Interviewer: An aspartate at the end of a helix in urease subunit gamma, from Haemophilus influenzae, meets all three binding loops of our starting nanobody.

The target sequence: MHLTSREQEKLMLFLAGELAAKRKARGVKLNYPETIAYIASHLQEAARDGMSVAEVMQYGSTLLTVDDVMEGVAEMVHEVQIEATFPDGTKLVTVHNPIR

The starting binder, numbered sequentially and not by an antibody scheme: EVQLVESGGRLVRTGGSLRLSCAASGFTGEPVMLGWFRQAPGKEREVVAAILPRLGDTWHADFVKGRFTISRDNAKNTVYLQMNSLKPEDTAVYYCAARVRGPSDEIEEYWGQGTQVTVSS

Backbone model:
């Protein structure tokens, strides 16, 4: 089976997010790329599971706290954006300042 | 067929606590989302809290964070919403909802009848 470039990107994001999740579960504070991958992959899965744009945005702001990430990372992550398909079309979803 | 029956809504004083229950039945597989929504008069229905079983997550809307807790008893197929520190702004009809993935990969959405929560000053 051939995957489009977009499908390959989503698969890579999922894998990066799963690695970040395993590290978080071990008590590792996430660095910047792990934080982006963790948040974005959770947003993608939530959208795939039928959450609306508004619900995904609210969910995204609950995923990580400042204690879950390395010092300074919360301030570096100004937003996380994904492209996801919803019943009424493919849309960009942006979660601003997702880490408290 | 999927059926959702809410119970537990009543009149409570500001600062009080209340636990809502949603008896769920008829699922042919694991739902993709179980949640509580609310609708105040003249307002749009809004999500309060949800369980995402495939992701292993629960989450709560910012306006209830720290006050409400969603939980699930899988053995009883029951979803709960523990509501603490109630405010008059929490007055609404509360709905239980479930989303399931259908045979053609479509999302099917089911709603309960709603239970009224009224928080007096």
């Amino acid at each position: 089976m051939h995957l489009t470039s977009r499908e390959q990107e989503k698969l890579m994001l999922f894998l990066a997010g799963e690695l970040a999740a395993k590290r978080k579960a071990r008590g590792v504070k996430l660095n910047y790329p792990e934080t982006i991958a963790y948040i974005a992959s959770h947003l993608q899965e939530a959208a795939r599971d039928g959450m609306s744009v508004a619900e995904v945005m609210q969910y995204g702001s609950t995923l990580l706290t400042v204690d879950d990430v390395m010092e300074g990372v919360a301030e570096m992550v100004h937003e996380v954006q994904i492209e996801a398909t919803f019943p009424d079309g493919t849309k960009l979803v942006t979660v601003h300042n997702p880490i408290r | 067929e999927v059926q959702l029956v809410e119970s537990g809504g009543r009149l409570v004083r500001t600062g009080g606590s209340l636990r809502l229950s949603c008896a769920a039945s008829g699922f042919t597989g694991e739902p993709v989302m179980l949640g509580w929504f609310r609708q105040a008069p003249g307002k749009e229905r809004e999500v309060v809290a949800a369980i995402l079983p495939r992701l292993g997550d629960t989450w709560h809307a910012d306006f209830v964070k720290g006050r409400f807790t969603i939980s699930r008893d899988n053995a009883k197929n029951t979803v709960y919403l523990q509501m603490n520190s109630l405010k008059p702004e929490d007055t609404a009809v509360y709905y239980c909802a479930a989303r399931v993935r259908g045979p053609s990969d479509e999302i099917e959405e089911y709603w309960g009848q709603g239970t009224q929560v009224t928080v007096s000053s």

What kind of evidence do we have?

Designer: Every structure and outcome here is computed, and none is confirmed by experiment. Each trial is compared with the baseline, the best design so far.

Interviewer: Binder Asp57 in CDR2 hydrogen-bonds to target Tyr59. Arg99 in CDR3 forms a salt bridge with target Glu55 and a hydrogen bond to the Gly50 backbone. Would D57F/R99I change binding?

Designer: Yes, predicted binding is far weaker, with no reliable pose. Hydrophobic side chains cannot supply those polar interactions, a plausible cause, though either replacement could be responsible.

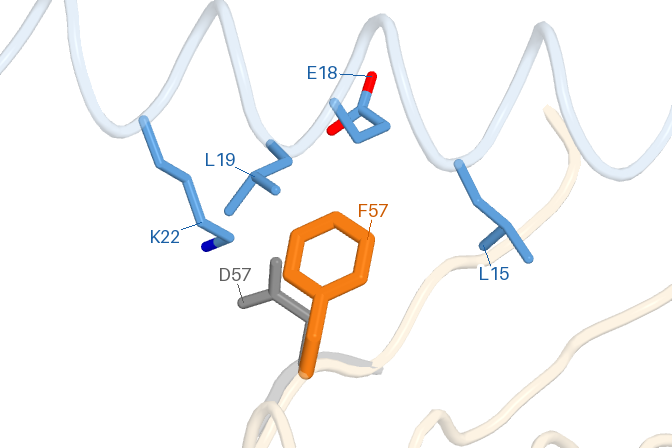
D57F near target Leu15, Glu18, Leu19 and Lys22, with the baseline overlaid on the variant's pose, the old side chain gray, the new one orange and target residues blue. In every panel, a dashed line is a polar contact in that particular model; the text follows the consensus of the predictions, so the two can differ.

Interviewer: Would R99K/E106T make the binder better or worse? It alters the same arginine and a CDR3 glutamate with no steady target contact.

Designer: Worse, in the prediction. Lysine keeps the positive charge, but the pose is too uncertain to explain the loss.

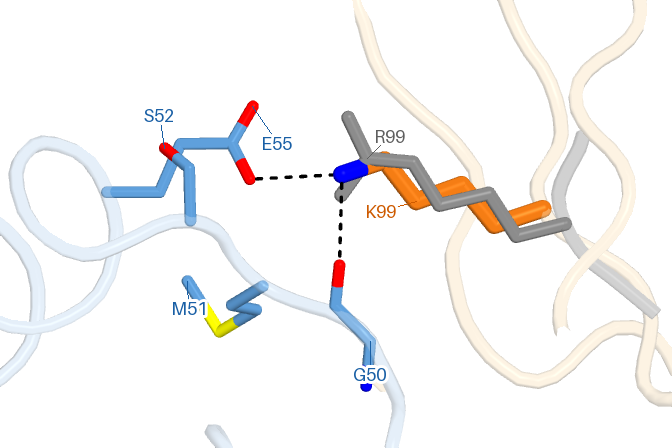
R99K beside target Gly50, Met51, Ser52 and Glu55.

Interviewer: Binder Val32 in CDR1 rests against target Asp49, our aspartate. Arg101 in CDR3 salt-bridges to it and hydrogen-bonds to the backbone of target Arg48, close to that residue's like charge. Is V32R/R101N enhancing, neutral or detrimental?

Designer: Slightly detrimental to modelled affinity. Arg32 takes over Arg101's interactions, while Asn101 makes no steady contact and binder Asp105 loses its bridge to target Arg48. The relocated arginine may compensate only in part.

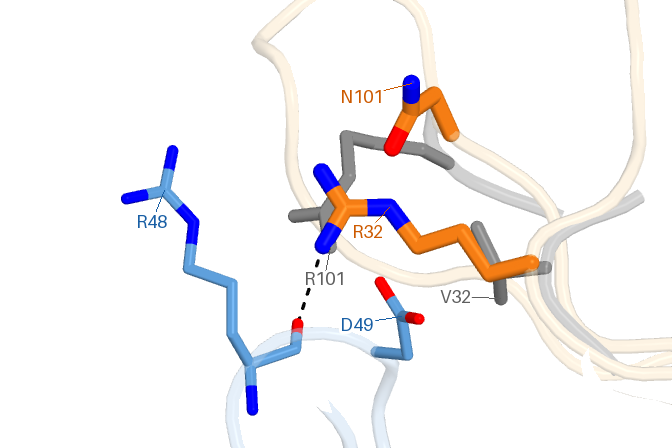
V32R/R101N beside target Arg48 and Asp49.

Interviewer: Binder Arg54 in CDR2 touches target Asp49 as Val32 does, and also pairs with its charge. Would V32A/R54S bind any differently?

Designer: No, predicted binding is essentially unchanged, and the starting design stays. Ala32 still touches Asp49, Ser54 hydrogen-bonds to it, and binder Asp62 gains a salt bridge with target Arg100. A small hydroxyl side chain appears adequate at 54.

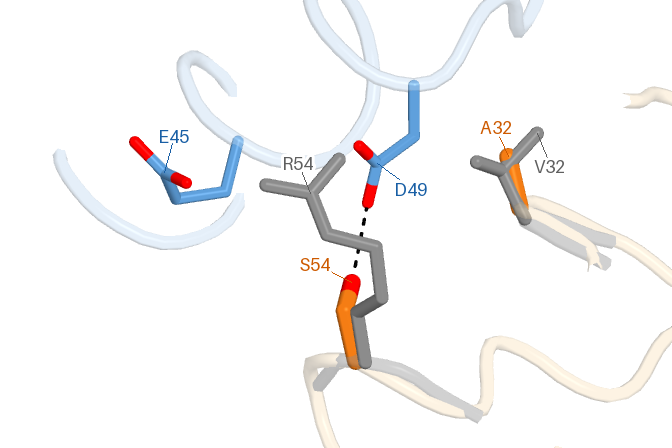
V32A/R54S near target Glu45 and Asp49.

Interviewer: R54T/R99K/G102L changes the binder arginines paired with target Asp49 and Glu55, plus a CDR3 glycine without steady contact. Better or worse?

Designer: Better, as computed, so this becomes the baseline. Thr54 hydrogen-bonds to Asp49, Lys99 keeps both of the arginine's interactions, and Leu102 finds no lasting partner. Binder Phe37, Trp59 and Asp62 gain contacts with target Glu55, Thr62 and Arg100, respectively. A shorter residue at 54 may let the surfaces settle together, but no replacement earns the credit alone.

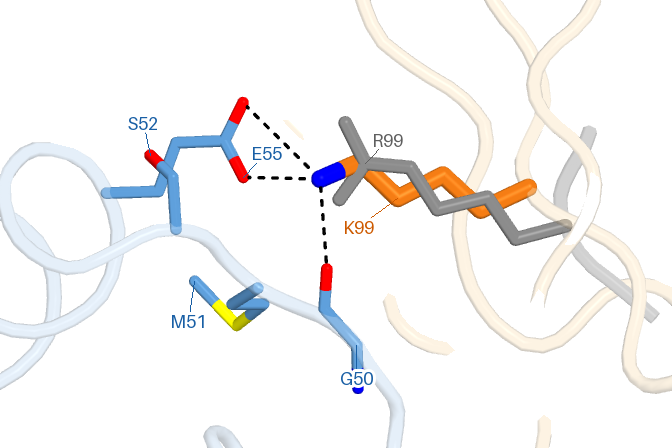
R99K with target Gly50, Met51, Ser52 and Glu55.

Interviewer: How would you classify P53I/T54R/K99R? Binder Pro53 in CDR2 has no steady contact, while Thr54 and Lys99 make the bonds you just described.

Designer: Detrimental to predicted affinity. Both arginines form their salt bridges, but Arg54 also sits near positive target Arg48, and binder Asp57 and Trp59 lose packing against target Tyr59 and Thr62. Charge repulsion or losing proline's constraint on the loop could contribute.

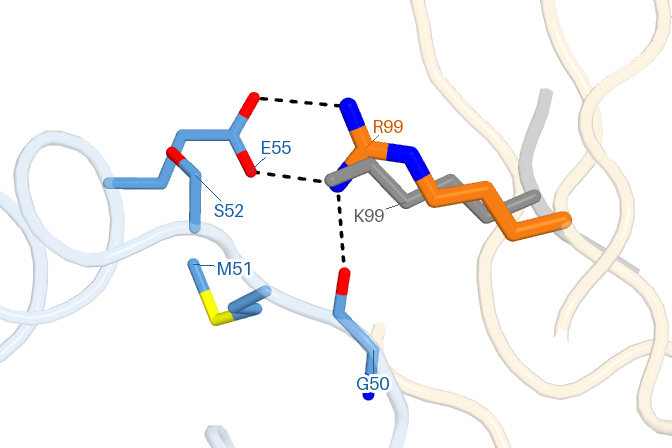
K99R with target Gly50, Met51, Ser52 and Glu55.

Interviewer: Binder Trp59 in CDR2 lies against target Gln58, Tyr59 and Thr62. Val32 touches target Asp49, and Asp105 in CDR3 pairs with target Arg48. Would V32Y/W59D/D105E alter binding?

Designer: Yes, it is expected to bind far more weakly, and no dependable pose emerges. Trading a broad aromatic ring for a small charged group probably removes useful packing, although the other replacements may also hurt.

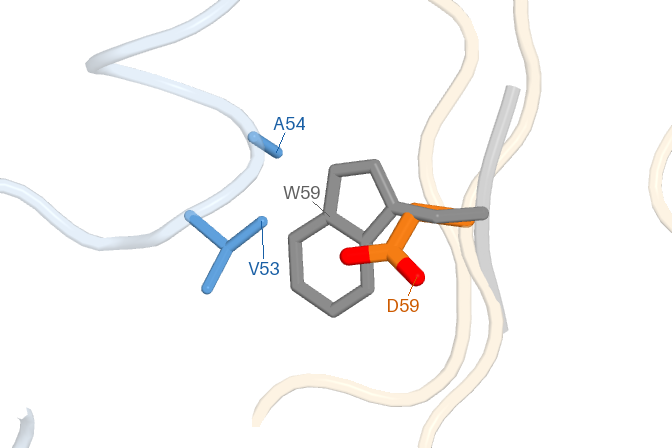
W59D near target Val53 and Ala54, with the baseline overlaid on the variant's pose.

Interviewer: Would K99R/P103S help or hurt? Binder Lys99 holds target Glu55 and the Gly50 backbone, and Pro103 in CDR3 has no regular partner.

Designer: It helps predicted binding and becomes the baseline. Arg99 keeps the salt bridge without the backbone bond. Binder Ser104 gains a backbone hydrogen bond to target Arg48 as Asp105 loses its bridge. CDR3 may be rearranging, but the two replacements' effects cannot be separated.

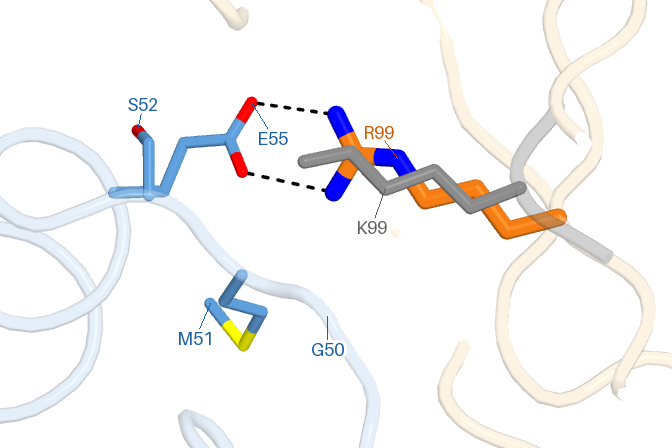
K99R beside target Gly50, Met51, Ser52 and Glu55.

Interviewer: Is G29L/V32S/P53I enhancing, neutral or detrimental? Of binder Gly29 and Val32 in CDR1 and Pro53 in CDR2, only the valine steadily touches the target, at Asp49.

Designer: Detrimental, by prediction. Ser32 hydrogen-bonds to Asp49's backbone and Ile53 bonds to that aspartate through its own backbone, while Leu29 adds no steady contact. However, the pose shifts and binder Arg101 loses its bridge to Asp49. The new bonds may not repay that loss.

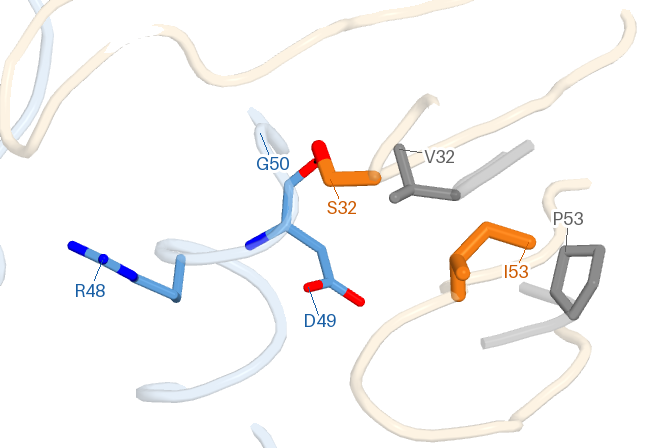
V32S/P53I near target Arg48, Asp49 and Gly50.

Interviewer: P53I/R99K replaces that same proline and the arginine bridging to target Glu55. Would binding differ?

Designer: Yes, it is modelled as weaker. Ile53 has no steady contact, and Lys99 keeps the bridge while touching and hydrogen-bonding to target Gly50. Binder Asp57 loses its packing against target Tyr59, as in both earlier Ile53 variants, which suggests that proline helps shape CDR2.

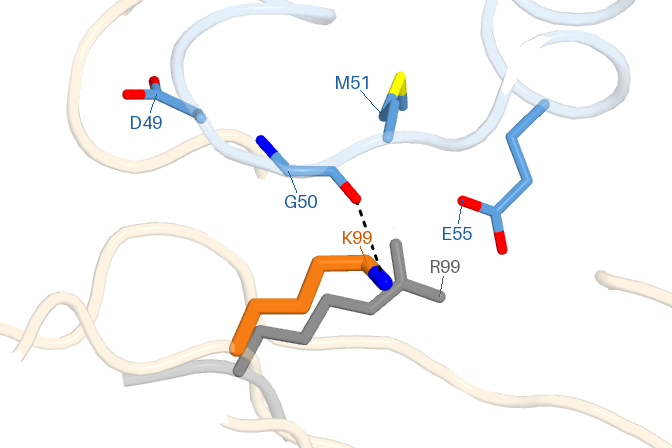
R99K near target Asp49, Gly50, Met51 and Glu55.

Interviewer: And R99K/E109T, which changes that arginine along with binder Glu109, a CDR3 residue lacking steady contact? Better or worse?

Designer: Worse for computed binding. Lys99 again engages target Gly50 and Glu55, Thr109 has no stable partner, and the binder framework gains packing against target Glu55 and Gln58. These contacts do not explain the decline.

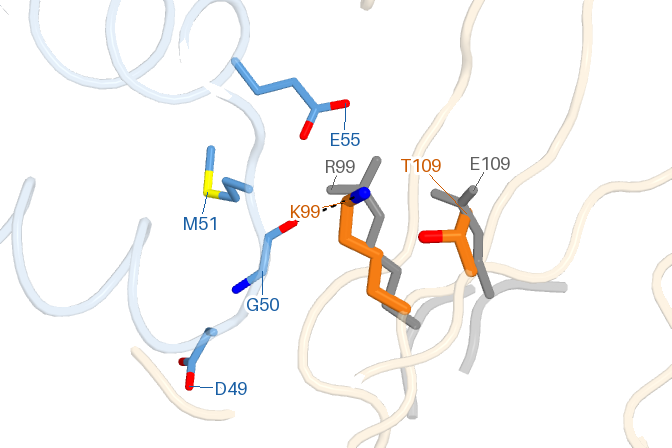
R99K/E109T with target Asp49, Gly50, Met51 and Glu55.

Interviewer: Neither binder Thr58 in CDR2 nor Ser103 in CDR3 consistently touches the target. How does T58I/S103P rate?

Designer: It enhances predicted affinity and becomes the baseline. Neither new residue makes steady contact, but target Arg48 regains its bridge with binder Asp105 and loses its bond with binder Ser104. An indirect effect on loop shape is possible, though the contacts leave the cause open.

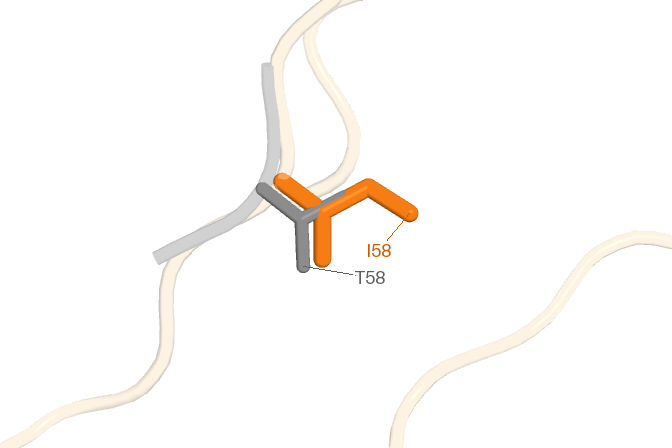
T58I, with no target residue close enough to be drawn.

Interviewer: Binder Thr54, Arg101 and CDR3's Ile107 meet target Asp49 through a hydrogen bond, a salt bridge and packing, respectively. Would T54Y/R101S/I107N make a difference?

Designer: Yes, predicted binding is far weaker, and the binder cannot be placed with confidence. Adding bulk while removing a positive charge and a hydrophobic surface probably dismantles the arrangement around the aspartate.

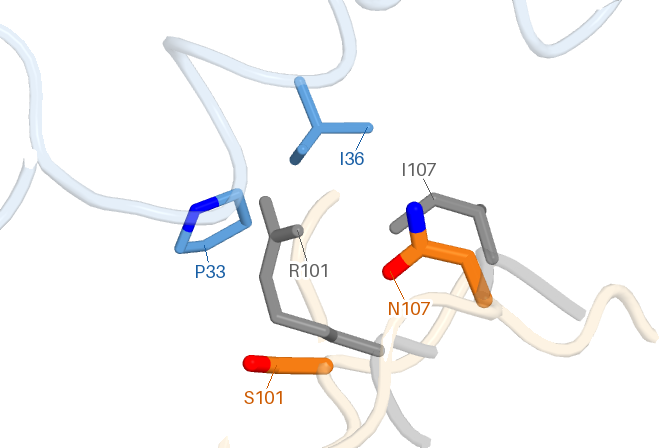
R101S/I107N near target Pro33 and Ile36, with the baseline overlaid on the variant's pose.

Interviewer: Binder Met33 in CDR1 lacks a steady partner, and Arg99 still pairs with target Glu55. Would M33S/R99K be better or worse?

Designer: Neither, in the prediction, so the baseline stays. Ser33 also lacks a partner, while Lys99 keeps the bridge and engages target Gly50. Framework packing grows, but binder Thr54 loses its bond to target Asp49, so gains and losses may cancel.

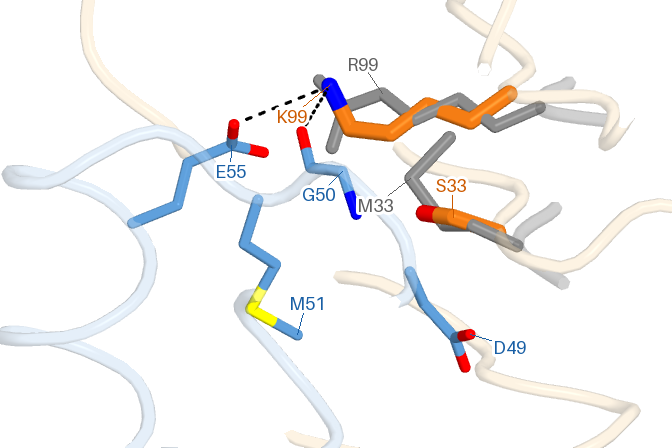
M33S/R99K with target Asp49, Gly50, Met51 and Glu55.

Interviewer: Binder Asp57 touches and hydrogen-bonds to target Tyr59, while Arg101 holds target Asp49 and the Arg48 backbone. How would you classify D57V/R101Q?

Designer: Strongly detrimental to modelled affinity, with no trustworthy pose. Valine's side chain cannot accept a hydrogen bond and glutamine cannot form a salt bridge. Either loss, or both, could explain it.

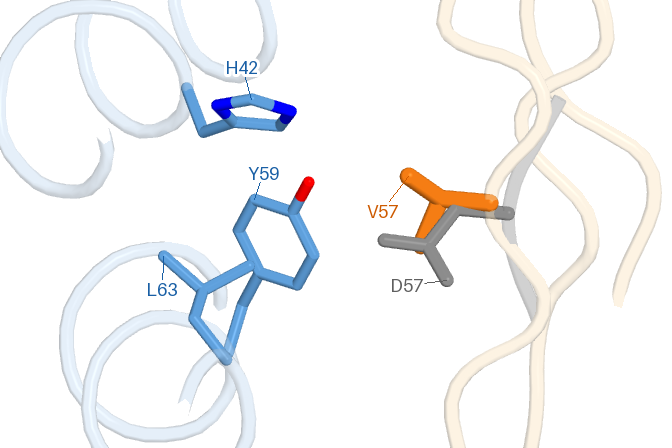
D57V near target His42, Tyr59 and Leu63.

Interviewer: In CDR2, binder Leu52 and Trp59 both lie against target Met51 and Tyr59, and the tryptophan also reaches target Gln58 and Thr62. Would L52W/W59F bind differently?

Designer: Yes, far more weakly by prediction, and its placement is uncertain. Both positions stay hydrophobic, so shape probably matters: tryptophan may crowd position 52, while phenylalanine offers less surface at 59.

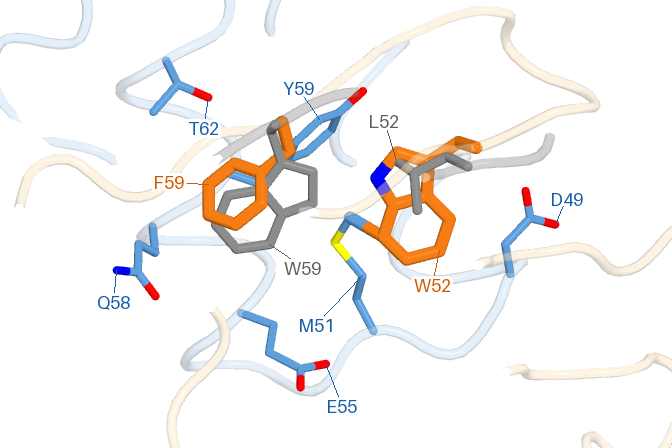
L52W/W59F with target Asp49, Met51, Glu55, Gln58, Tyr59 and Thr62.

Interviewer: Which design comes out best overall?

Designer: The one carrying R54T/T58I/G102L, with positions 99 and 103 back at their starting residues. It is predicted to bind far better than the start, with moderate confidence in the interface.

Its sequence: EVQLVESGGRLVRTGGSLRLSCAASGFTGEPVMLGWFRQAPGKEREVVAAILPTLGDIWHADFVKGRFTISRDNAKNTVYLQMNSLKPEDTAVYYCAARVRLPSDEIEEYWGQGTQVTVSS

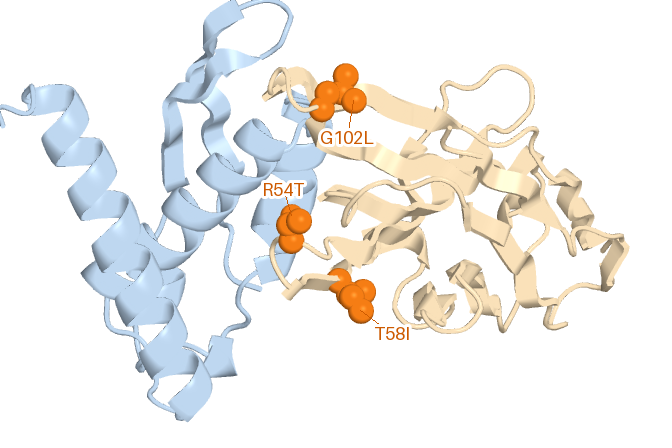
The whole final complex, with the target pale blue, the binder pale orange and side chains that differ from the start as orange spheres.

Interviewer: What does this target want from a binder?

Designer: The predictions favor surrounding target Asp49 with a positive Arg101, a small hydrogen-bonding Thr54, and packing from Val32 and Ile107. Over target Met51 and Tyr59, they favor an aliphatic Leu52 and a broad aromatic Trp59, with Asp57 hydrogen-bonding to the tyrosine. Binder Arg99, Asp105 and Asp62 supply opposite charges for target Glu55, Arg48 and Arg100. Lysine can also make the bridge at 99, with mixed outcomes that never isolate it.

They also favor keeping binder Pro53, and the best design carries Ile58 and Leu102, although none of these steadily touches the target. They disfavor combinations that strip charge from binder positions 57, 99 or 101, or resize the hydrophobic pair at 52 and 59. Because every trial combines replacements, each preference for a single position remains an inference.